Mutating a nanobody against a bS18 acetyltransferase

The target was [ribosomal protein bS18]-alanine N-acetyltransferase from Nitrospirota.

Target sequence: MEGLIIRELLEYDLPEVVGIENISFTTPWSEILFFNEIYKQRSIARVALIDKRVIGYICANYVADEGHILNLAVHPDFRRKGIAKILVENILEELKETDCRFLYLEVRASNNAARELYEGFGFSVVGTRKKYYNKPEEDAVVMSLRLDSGMLRI

Starting nanobody, numbered sequentially: ELQLVESGGGLVQAGGSLTVSCAASGSIADIDWMGWSRQAPGKERELVAEITSIGYTSYADTVKGRFTISRDNAKNTLYLQMNSLKPEDTAMYYCAALDLYLGMARGPQYWGQGTQVTVSG

Co-folded model of the target and the binder:
């Protein structure tokens, strides 16, 4: 995507981030949850921009050797252009600089597009969480990726 | 599994004050988000106050300046101090929590059973 920039999510991005969150999810994060992730230790928050406009974001965190992708969205007008993939790649590269060895996430059981995206990275289904999502009520599929293959540390 | 139990509700005169509490069955120190929601008869549940693990707070416009949320991690208890109460504050008040390390949830994972606050006058 020409003109695409990936950088840290900052406080001044929050109006646009919350705007995308509200149109993307039936149970959106509140603004203060994004504030918490910006300043929380061992948290990674990134935005995708085109022409200084926020068009997507990803939030992840990690504790010890386990990480979680907590939130991922792309503005509806910019979907199916590989932006979600680039955001996930950015998180994976950052996590290689940590002791994280496993990365987890949840998706709605019906969200085939997200499941295919994550499967393309090598995530596999490791479980379900019954009635995890609301509006509508739906099971989550839990997916996991092992991070410790393929890279030497000096 | 975290259990939340609210207490401290009751009948209070308009203009009065009340503190409601939420006792947790386990540690709240690392719970990423906690909040108070309320539900009046025939209405949807609404978030009135929220607090994060690192101390950020937010309030609904209808309670801003009158309500204060706080948490005591040593006692595993969440508080809502309600001042200058109005009849429209009458509702069942619910405590809620979200732990991001139990997986990404699109809403609070834990809810209490509620405590009734009734404001007369």
């Amino acid at each position: 995507m020409e003109g695409l920039i990936i950088r840290e999510l900052l406080e001044y991005d929050l109006p646009e981030v919350v705007g995308i969150e509200n149109i993307s999810f039936t149970t959106p994060w509140s603004e203060i949850l994004f504030f918490n992730e910006i300043y929380k230790q061992r948290s990674i928050a990134r935005v995708a921009l085109i022409d200084k406009r926020v068009i997507g974001y990803i939030c992840a965190n990690y504790v010890a050797d386990e990480g979680h992708i907590l939130n991922l969205a792309v503005h509806p007008d910019f979907r199916r252009k590989g932006i979600a993939k680039i955001l996930v790649e950015n998180i994976l590269e950052e996590l290689k600089e940590t002791d994280c060895r496993f990365l987890y996430l949840e998706v709605r059981a019906s969200n085939n597009a997200a499941r295919e995206l994550y499967e393309g990275f090598g995530f596999s289904v490791v479980g379900t969480r019954k009635k995890y999502y609301n509006k509508p009520e739906e099971d989550a599929v839990v997916m996991s990726l092992r991070l410790d293959s393929g890279m030497l540390r000096i | 599994e975290l259990q939340l139990v609210e207490s401290g509700g009751g009948l209070v005169q308009a203009g009065g004050s009340l503190t409601v509490s939420c006792a947790a069955s386990g540690s709240i120190a690392d719970i990423d988000w906690m909040g108070w929601s309320r539900q009046a008869p025939g209405k949807e549940r609404e978030l009135v106050a929220e607090i994060t693990s690192i101390g950020y707070t937010s309030y609904a416009d209808t309670v801003k300046g009158r309500f204060t949320i706080s948490r005591d991690n040593a006692k595993n208890t969440l508080y809502l101090q309600m001042n200058s109460l109005k009849p429209e504050d009458t509702a069942m008040y619910y405590c809620a929590a979200l732990d991001l390390y139990l997986g990404m949830a699109r809403g609070p994972q834990y809810w209490g059973q509620g405590t009734q606050v009734t404001v007369s006058g």

All structures here were modelled, and the effects on binding were predicted from them rather than measured.

The first candidate carried S58V in CDR2, where the nanobody's Ser58 rested against target Ile32. Predicted affinity fell as a result. Valine still reached Ile32, but binder Glu50 lost its hydrogen bond to target Ser30 and binder Tyr56 left target Tyr39, so the cost may have been indirect.

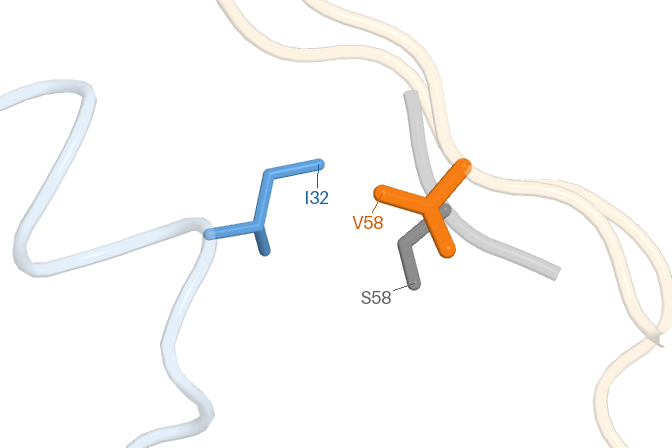
S58V beside target Ile32, with the old side chain gray, the new one orange and target residues blue. Here and below, any dashes link polar atoms that lie close in one sampled model; a bond that most other predictions lack is treated as absent in the text.

Next came W33V, Y56V and T57I together. Trp33 had touched target Leu33, Tyr56 had covered Phe35, Asn36 and Tyr39, and Thr57 had grazed Ile32. With these mutations, the nanobody ranked below the template in predicted binding. Val33 kept Leu33, Val56 reached only Ile32 and Phe35, and Ile57 had no consistent partner. The blame could not be divided among them.

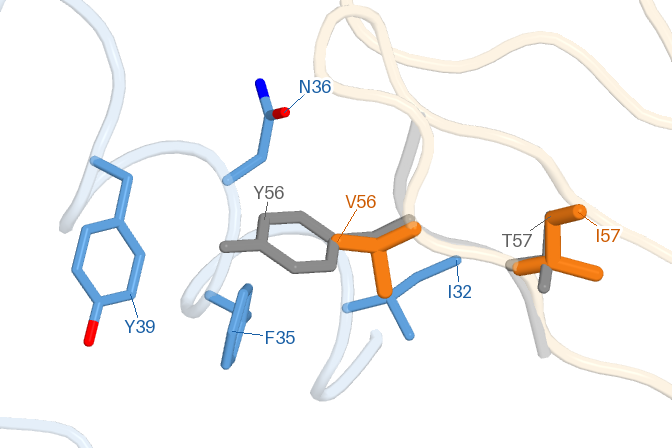
Y56V and T57I with target Ile32, Phe35, Asn36 and Tyr39.

T52Y replaced a CDR2 threonine that lay against target Ile32 and Asn36 and hydrogen-bonded to the latter. Modelled in complex, this variant looked a far weaker binder. The tyrosine added Leu33 and bonded to Ser30, while binder Glu50 lost Ser30 and Ile32, and binder Trp33 lost Leu33. The large ring probably crowded out its neighbours.

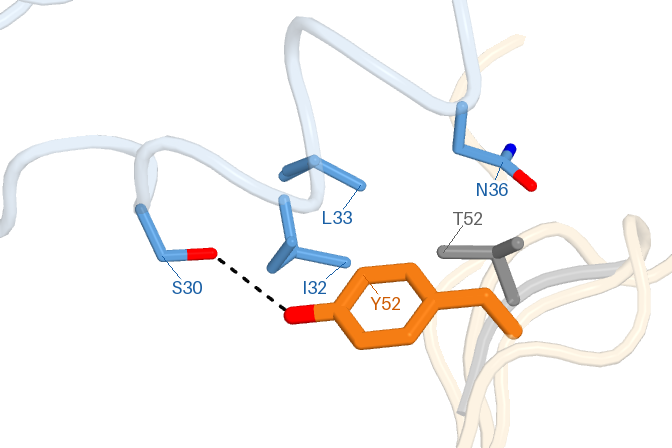
T52Y with target Ser30, Ile32, Leu33 and Asn36.

In CDR1, D32Q neutralized an aspartate that formed a salt bridge with target Lys40 but also sat near the negative Glu37. Computed affinity decreased. Glutamine only skimmed the surface, and CDR3 lost backbone bonds to target Tyr132 and Thr27. The salt bridge was apparently worth more than any relief from repulsion.

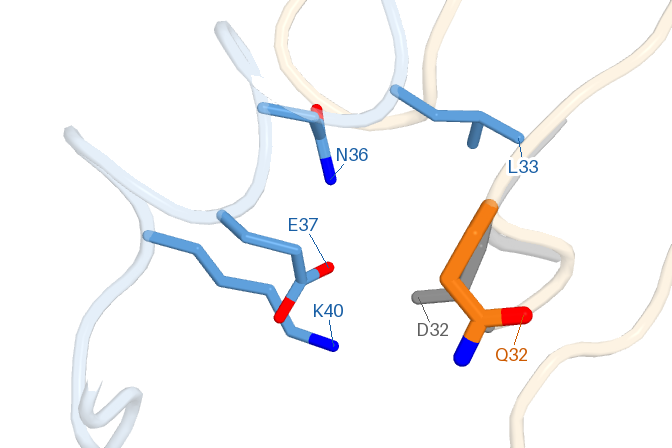
D32Q with target Leu33, Asn36, Glu37 and Lys40.

R106Q changed a CDR3 arginine that paired with target Glu21, leaned on Phe25 and Tyr133, and hydrogen-bonded to Thr27. The predictions placed this candidate below the template. Glutamine touched Thr27 and Tyr133 without those polar bonds, presumably because it lacked the arginine's charge and reach.

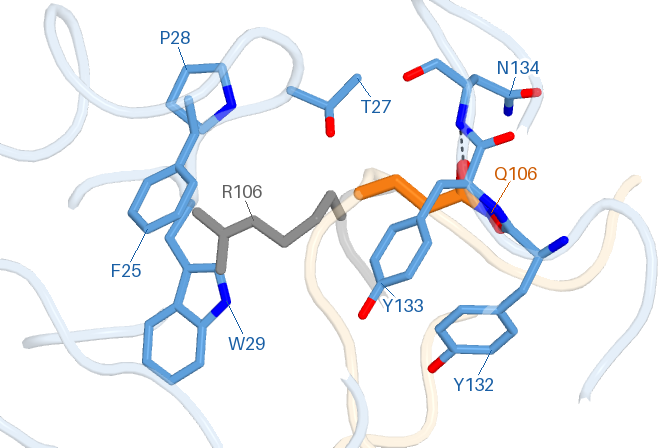
R106Q among target residues including Phe25, Thr27 and Tyr133.

M104S shortened a CDR3 residue whose backbone bonded to target Tyr132. The modelled variant appeared to bind more strongly and became the template. Ser104 kept that bond, touched Leu70 and bonded to target Glu106 through both backbone and side chain, although binder Gly103 lost its bond to Tyr132. A smaller residue may have let the loop settle closer.

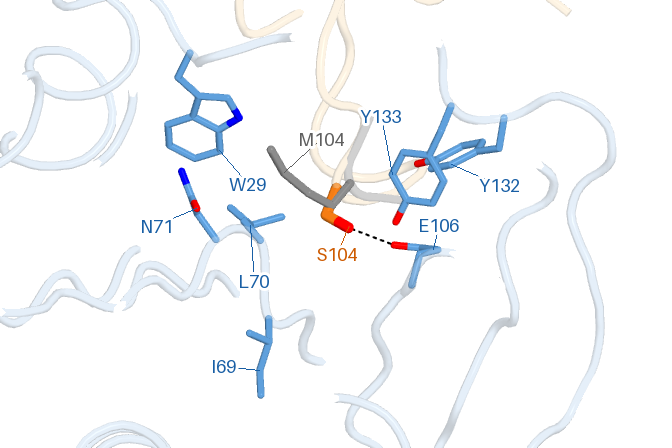
M104S among target residues including Leu70, Glu106 and Tyr132.

On that background, D32V revisited the aspartate near target Lys40 and Glu37. The mutation lowered predicted affinity. Valine made a hydrophobic contact with Leu33 but, like glutamine, could not form the salt bridge, which again suggested that the charge mattered.

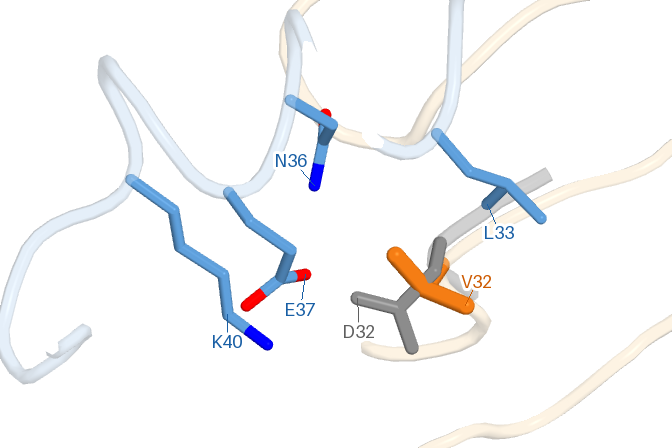
D32V with target Leu33, Asn36, Glu37 and Lys40.

T52V swapped a hydroxyl for a methyl in the threonine that touched target Ile32 and bonded to Asn36. With it, the nanobody ranked above the template in predicted binding, and the mutation was kept. Valine held both packing contacts without the hydrogen bond. Binder Tyr56 traded target Tyr39 for Ile32, and binder Arg106 lost some hydrogen bonding. Taken with the tyrosine result, this suggested a site suited to a compact, nonpolar side chain.

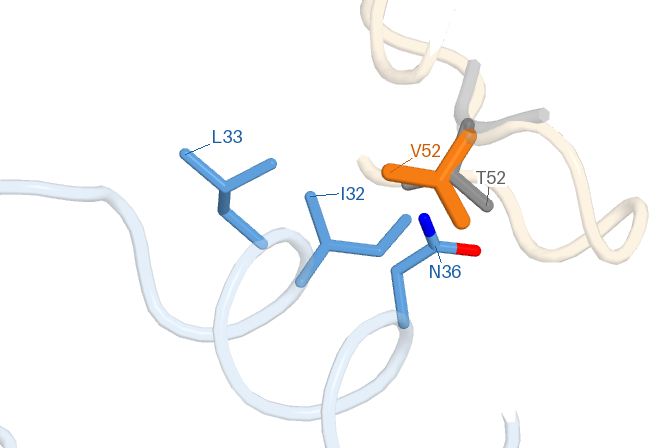
T52V with target Ile32, Leu33 and Asn36.

S104A removed the hydroxyl from the serine that touched target Leu70 and bonded to Glu106. In the model, this variant seemed to bind about as well as the template, so serine stayed. Alanine kept Leu70 and made backbone bonds to Glu106 and Tyr132. The earlier gain therefore probably owed more to small size than to the hydroxyl.

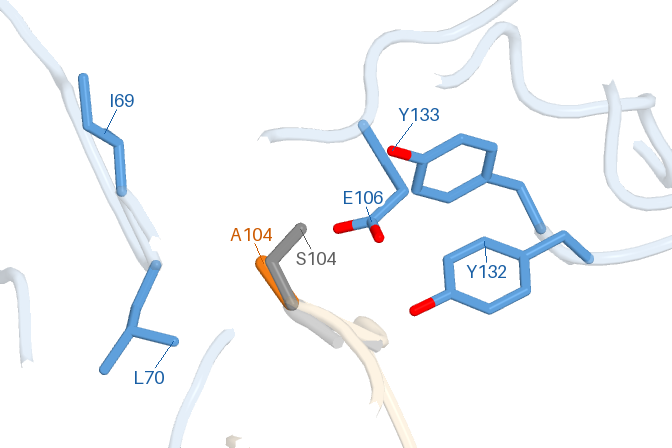
S104A among target residues including Leu70, Glu106 and Tyr132.

E50Y put an aromatic ring in place of the CDR2 glutamate that bonded to target Ser30 and lay against Ile32. Predicted affinity dropped sharply. The variant could not be placed reliably on the target, so there were no trustworthy contacts to explain the drop. Losing the bond and adding bulk were both plausible causes.

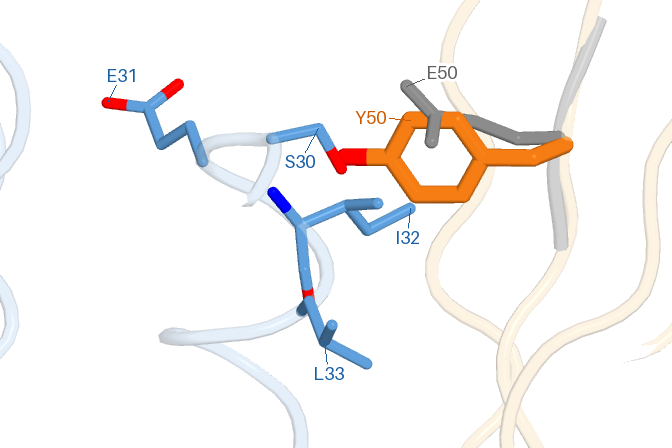
E50Y laid onto the earlier design's pose, with target Ser30, Glu31, Ile32 and Leu33.

L100I moved the branch point of a CDR3 leucine nestled against target Trp29, Leu33 and Leu70. This candidate fell below the template in computed binding. Isoleucine missed Leu33, and binder Ser104 lost its bonds to target Glu106, though binder Tyr101 gained target His68. Branching next to the backbone may have nudged the loop out of position.

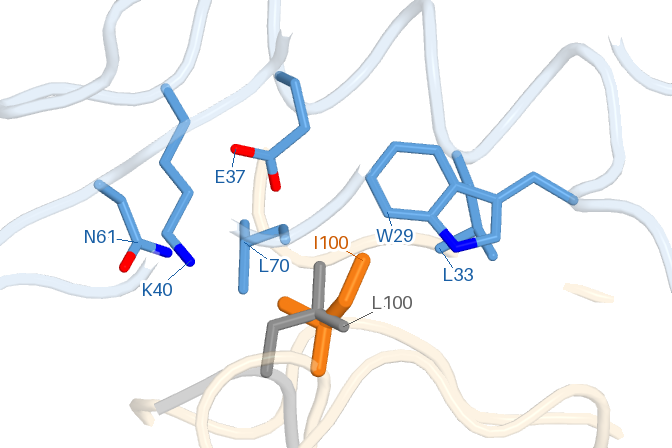
L100I among target residues including Trp29, Leu33 and Leu70.

Another candidate combined Y56F, L102F and S104G. Tyr56 had been touching target Ile32 and Phe35, the backbone of Leu102 had bonded to Arg129, and Ser104 had engaged Leu70 and Glu106. The modelled variant looked a stronger binder, and all three mutations entered the template. Phe56 added Tyr39, while Phe102 and Gly104 kept the backbone bonds to Arg129 and Glu106. Binder Ala105 gained a backbone bond to target Trp29, and binder Tyr101 left target Asn61. Better helix packing or a more pliable CDR3 could have helped, but no mutation was tested alone.

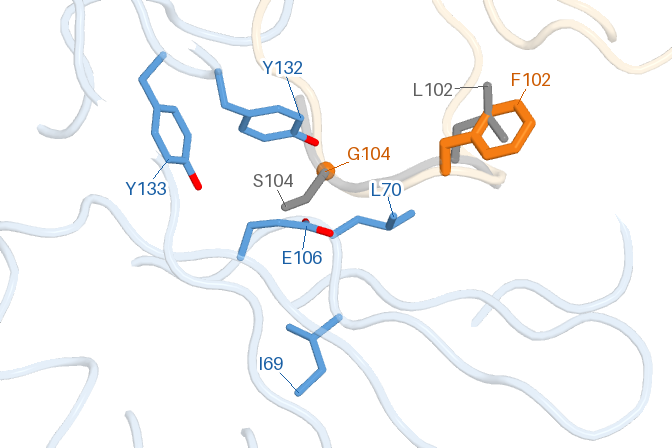
S104G and L102F with target residues including Leu70, Glu106 and Tyr132.

W33M, F102Y and G103I were also tried together. Trp33 by then only brushed target Ser30, Ile32 and Leu33, Phe102 bonded to Arg129 through its backbone, and Gly103 made glancing contacts that included Arg129 and Tyr132. Expected affinity went down. Met33 and Tyr102 behaved like their predecessors, and Ile103 gained backbone bonds to Arg129 and Tyr132. In CDR2, however, Glu50 lost its bond to target Ser30, and Ser53 its backbone bond to target Asn36. Those losses may have outweighed the gains, though the mutation responsible was unclear.

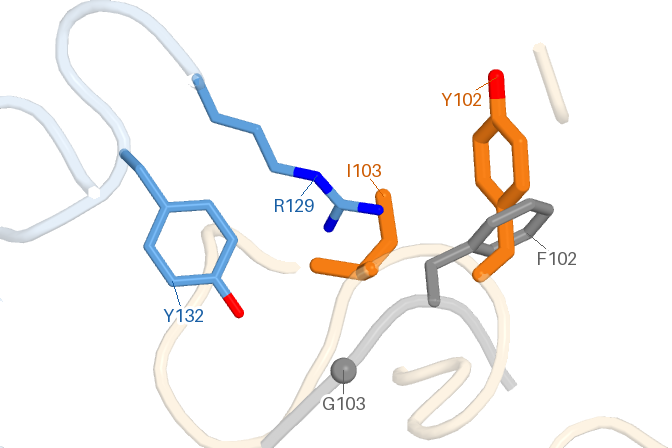
G103I and F102Y near target Arg129 and Tyr132, with the old binder laid onto the new pose.

R106L put a hydrophobic residue where arginine had engaged target Glu21, Phe25, Thr27 and Tyr133. The predictions ranked it far below the template. Leucine rested on Tyr132 and Tyr133, and binder Ala105 lost its bond to target Trp29. As with glutamine, packing seemed unable to replace the salt bridge and hydrogen bonding.

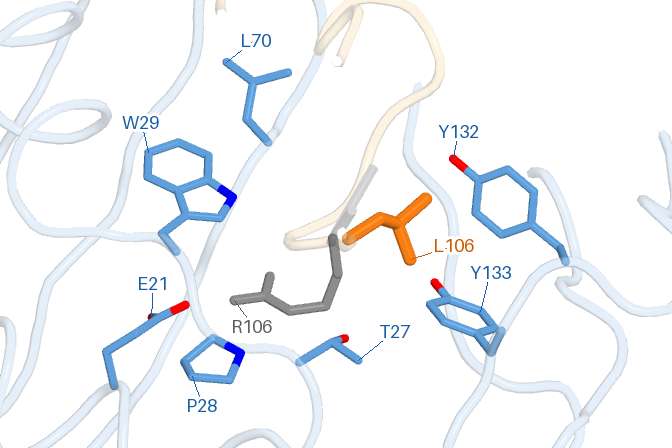
R106L among target residues including Glu21, Thr27, Tyr132 and Tyr133.

F56L removed the ring that spanned target Ile32, Phe35 and Tyr39. Modelled in complex, the variant seemed about equal as a binder, and the template was unchanged. Leucine touched only Phe35, so the contacts did not explain why it held up.

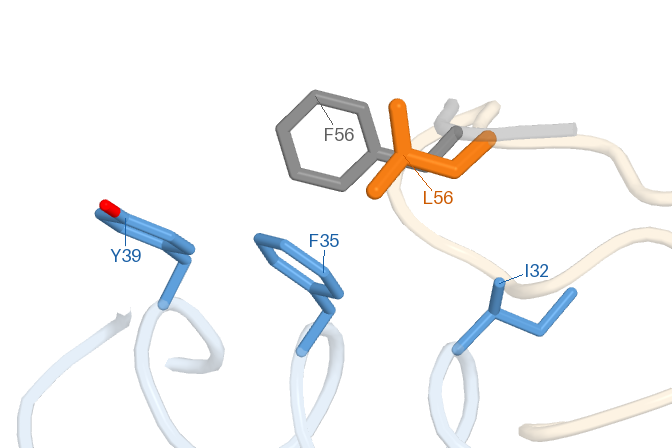
F56L with target Ile32, Phe35 and Tyr39.

The best design overall carried T52V, Y56F, L102F and M104G, the last reached by way of serine. It was predicted to bind far better than the starting nanobody, with a confidently modelled interface.

Final sequence: ELQLVESGGGLVQAGGSLTVSCAASGSIADIDWMGWSRQAPGKERELVAEIVSIGFTSYADTVKGRFTISRDNAKNTLYLQMNSLKPEDTAMYYCAALDLYFGGARGPQYWGQGTQVTVSG

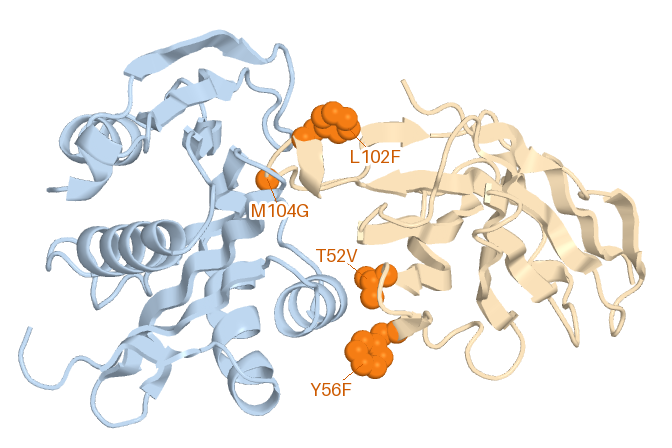
The final complex, with the target pale blue, the nanobody pale orange and side chains that differ from the start as orange spheres.

Overall, the predictions favored a binder that held two patches. Against the target helix spanning Ile32 to Tyr39, they favored a compact nonpolar residue at binder position 52 and accepted phenylalanine or leucine at 56, with Ser53 and Ile54 bonding to target Asn36. Flanking these, they preferred binder Glu50 facing target Ser30 and binder Asp32 facing target Lys40.

In CDR3, they favored leucine at 100 against target Trp29, Leu33 and Leu70, a small residue at 104 whose backbone could reach target Glu106, and arginine at 106 paired with target Glu21. The changes most worth avoiding were tyrosine at 50 or 52 and leucine at 106, and every mutation that gave up either salt bridge lowered predicted affinity.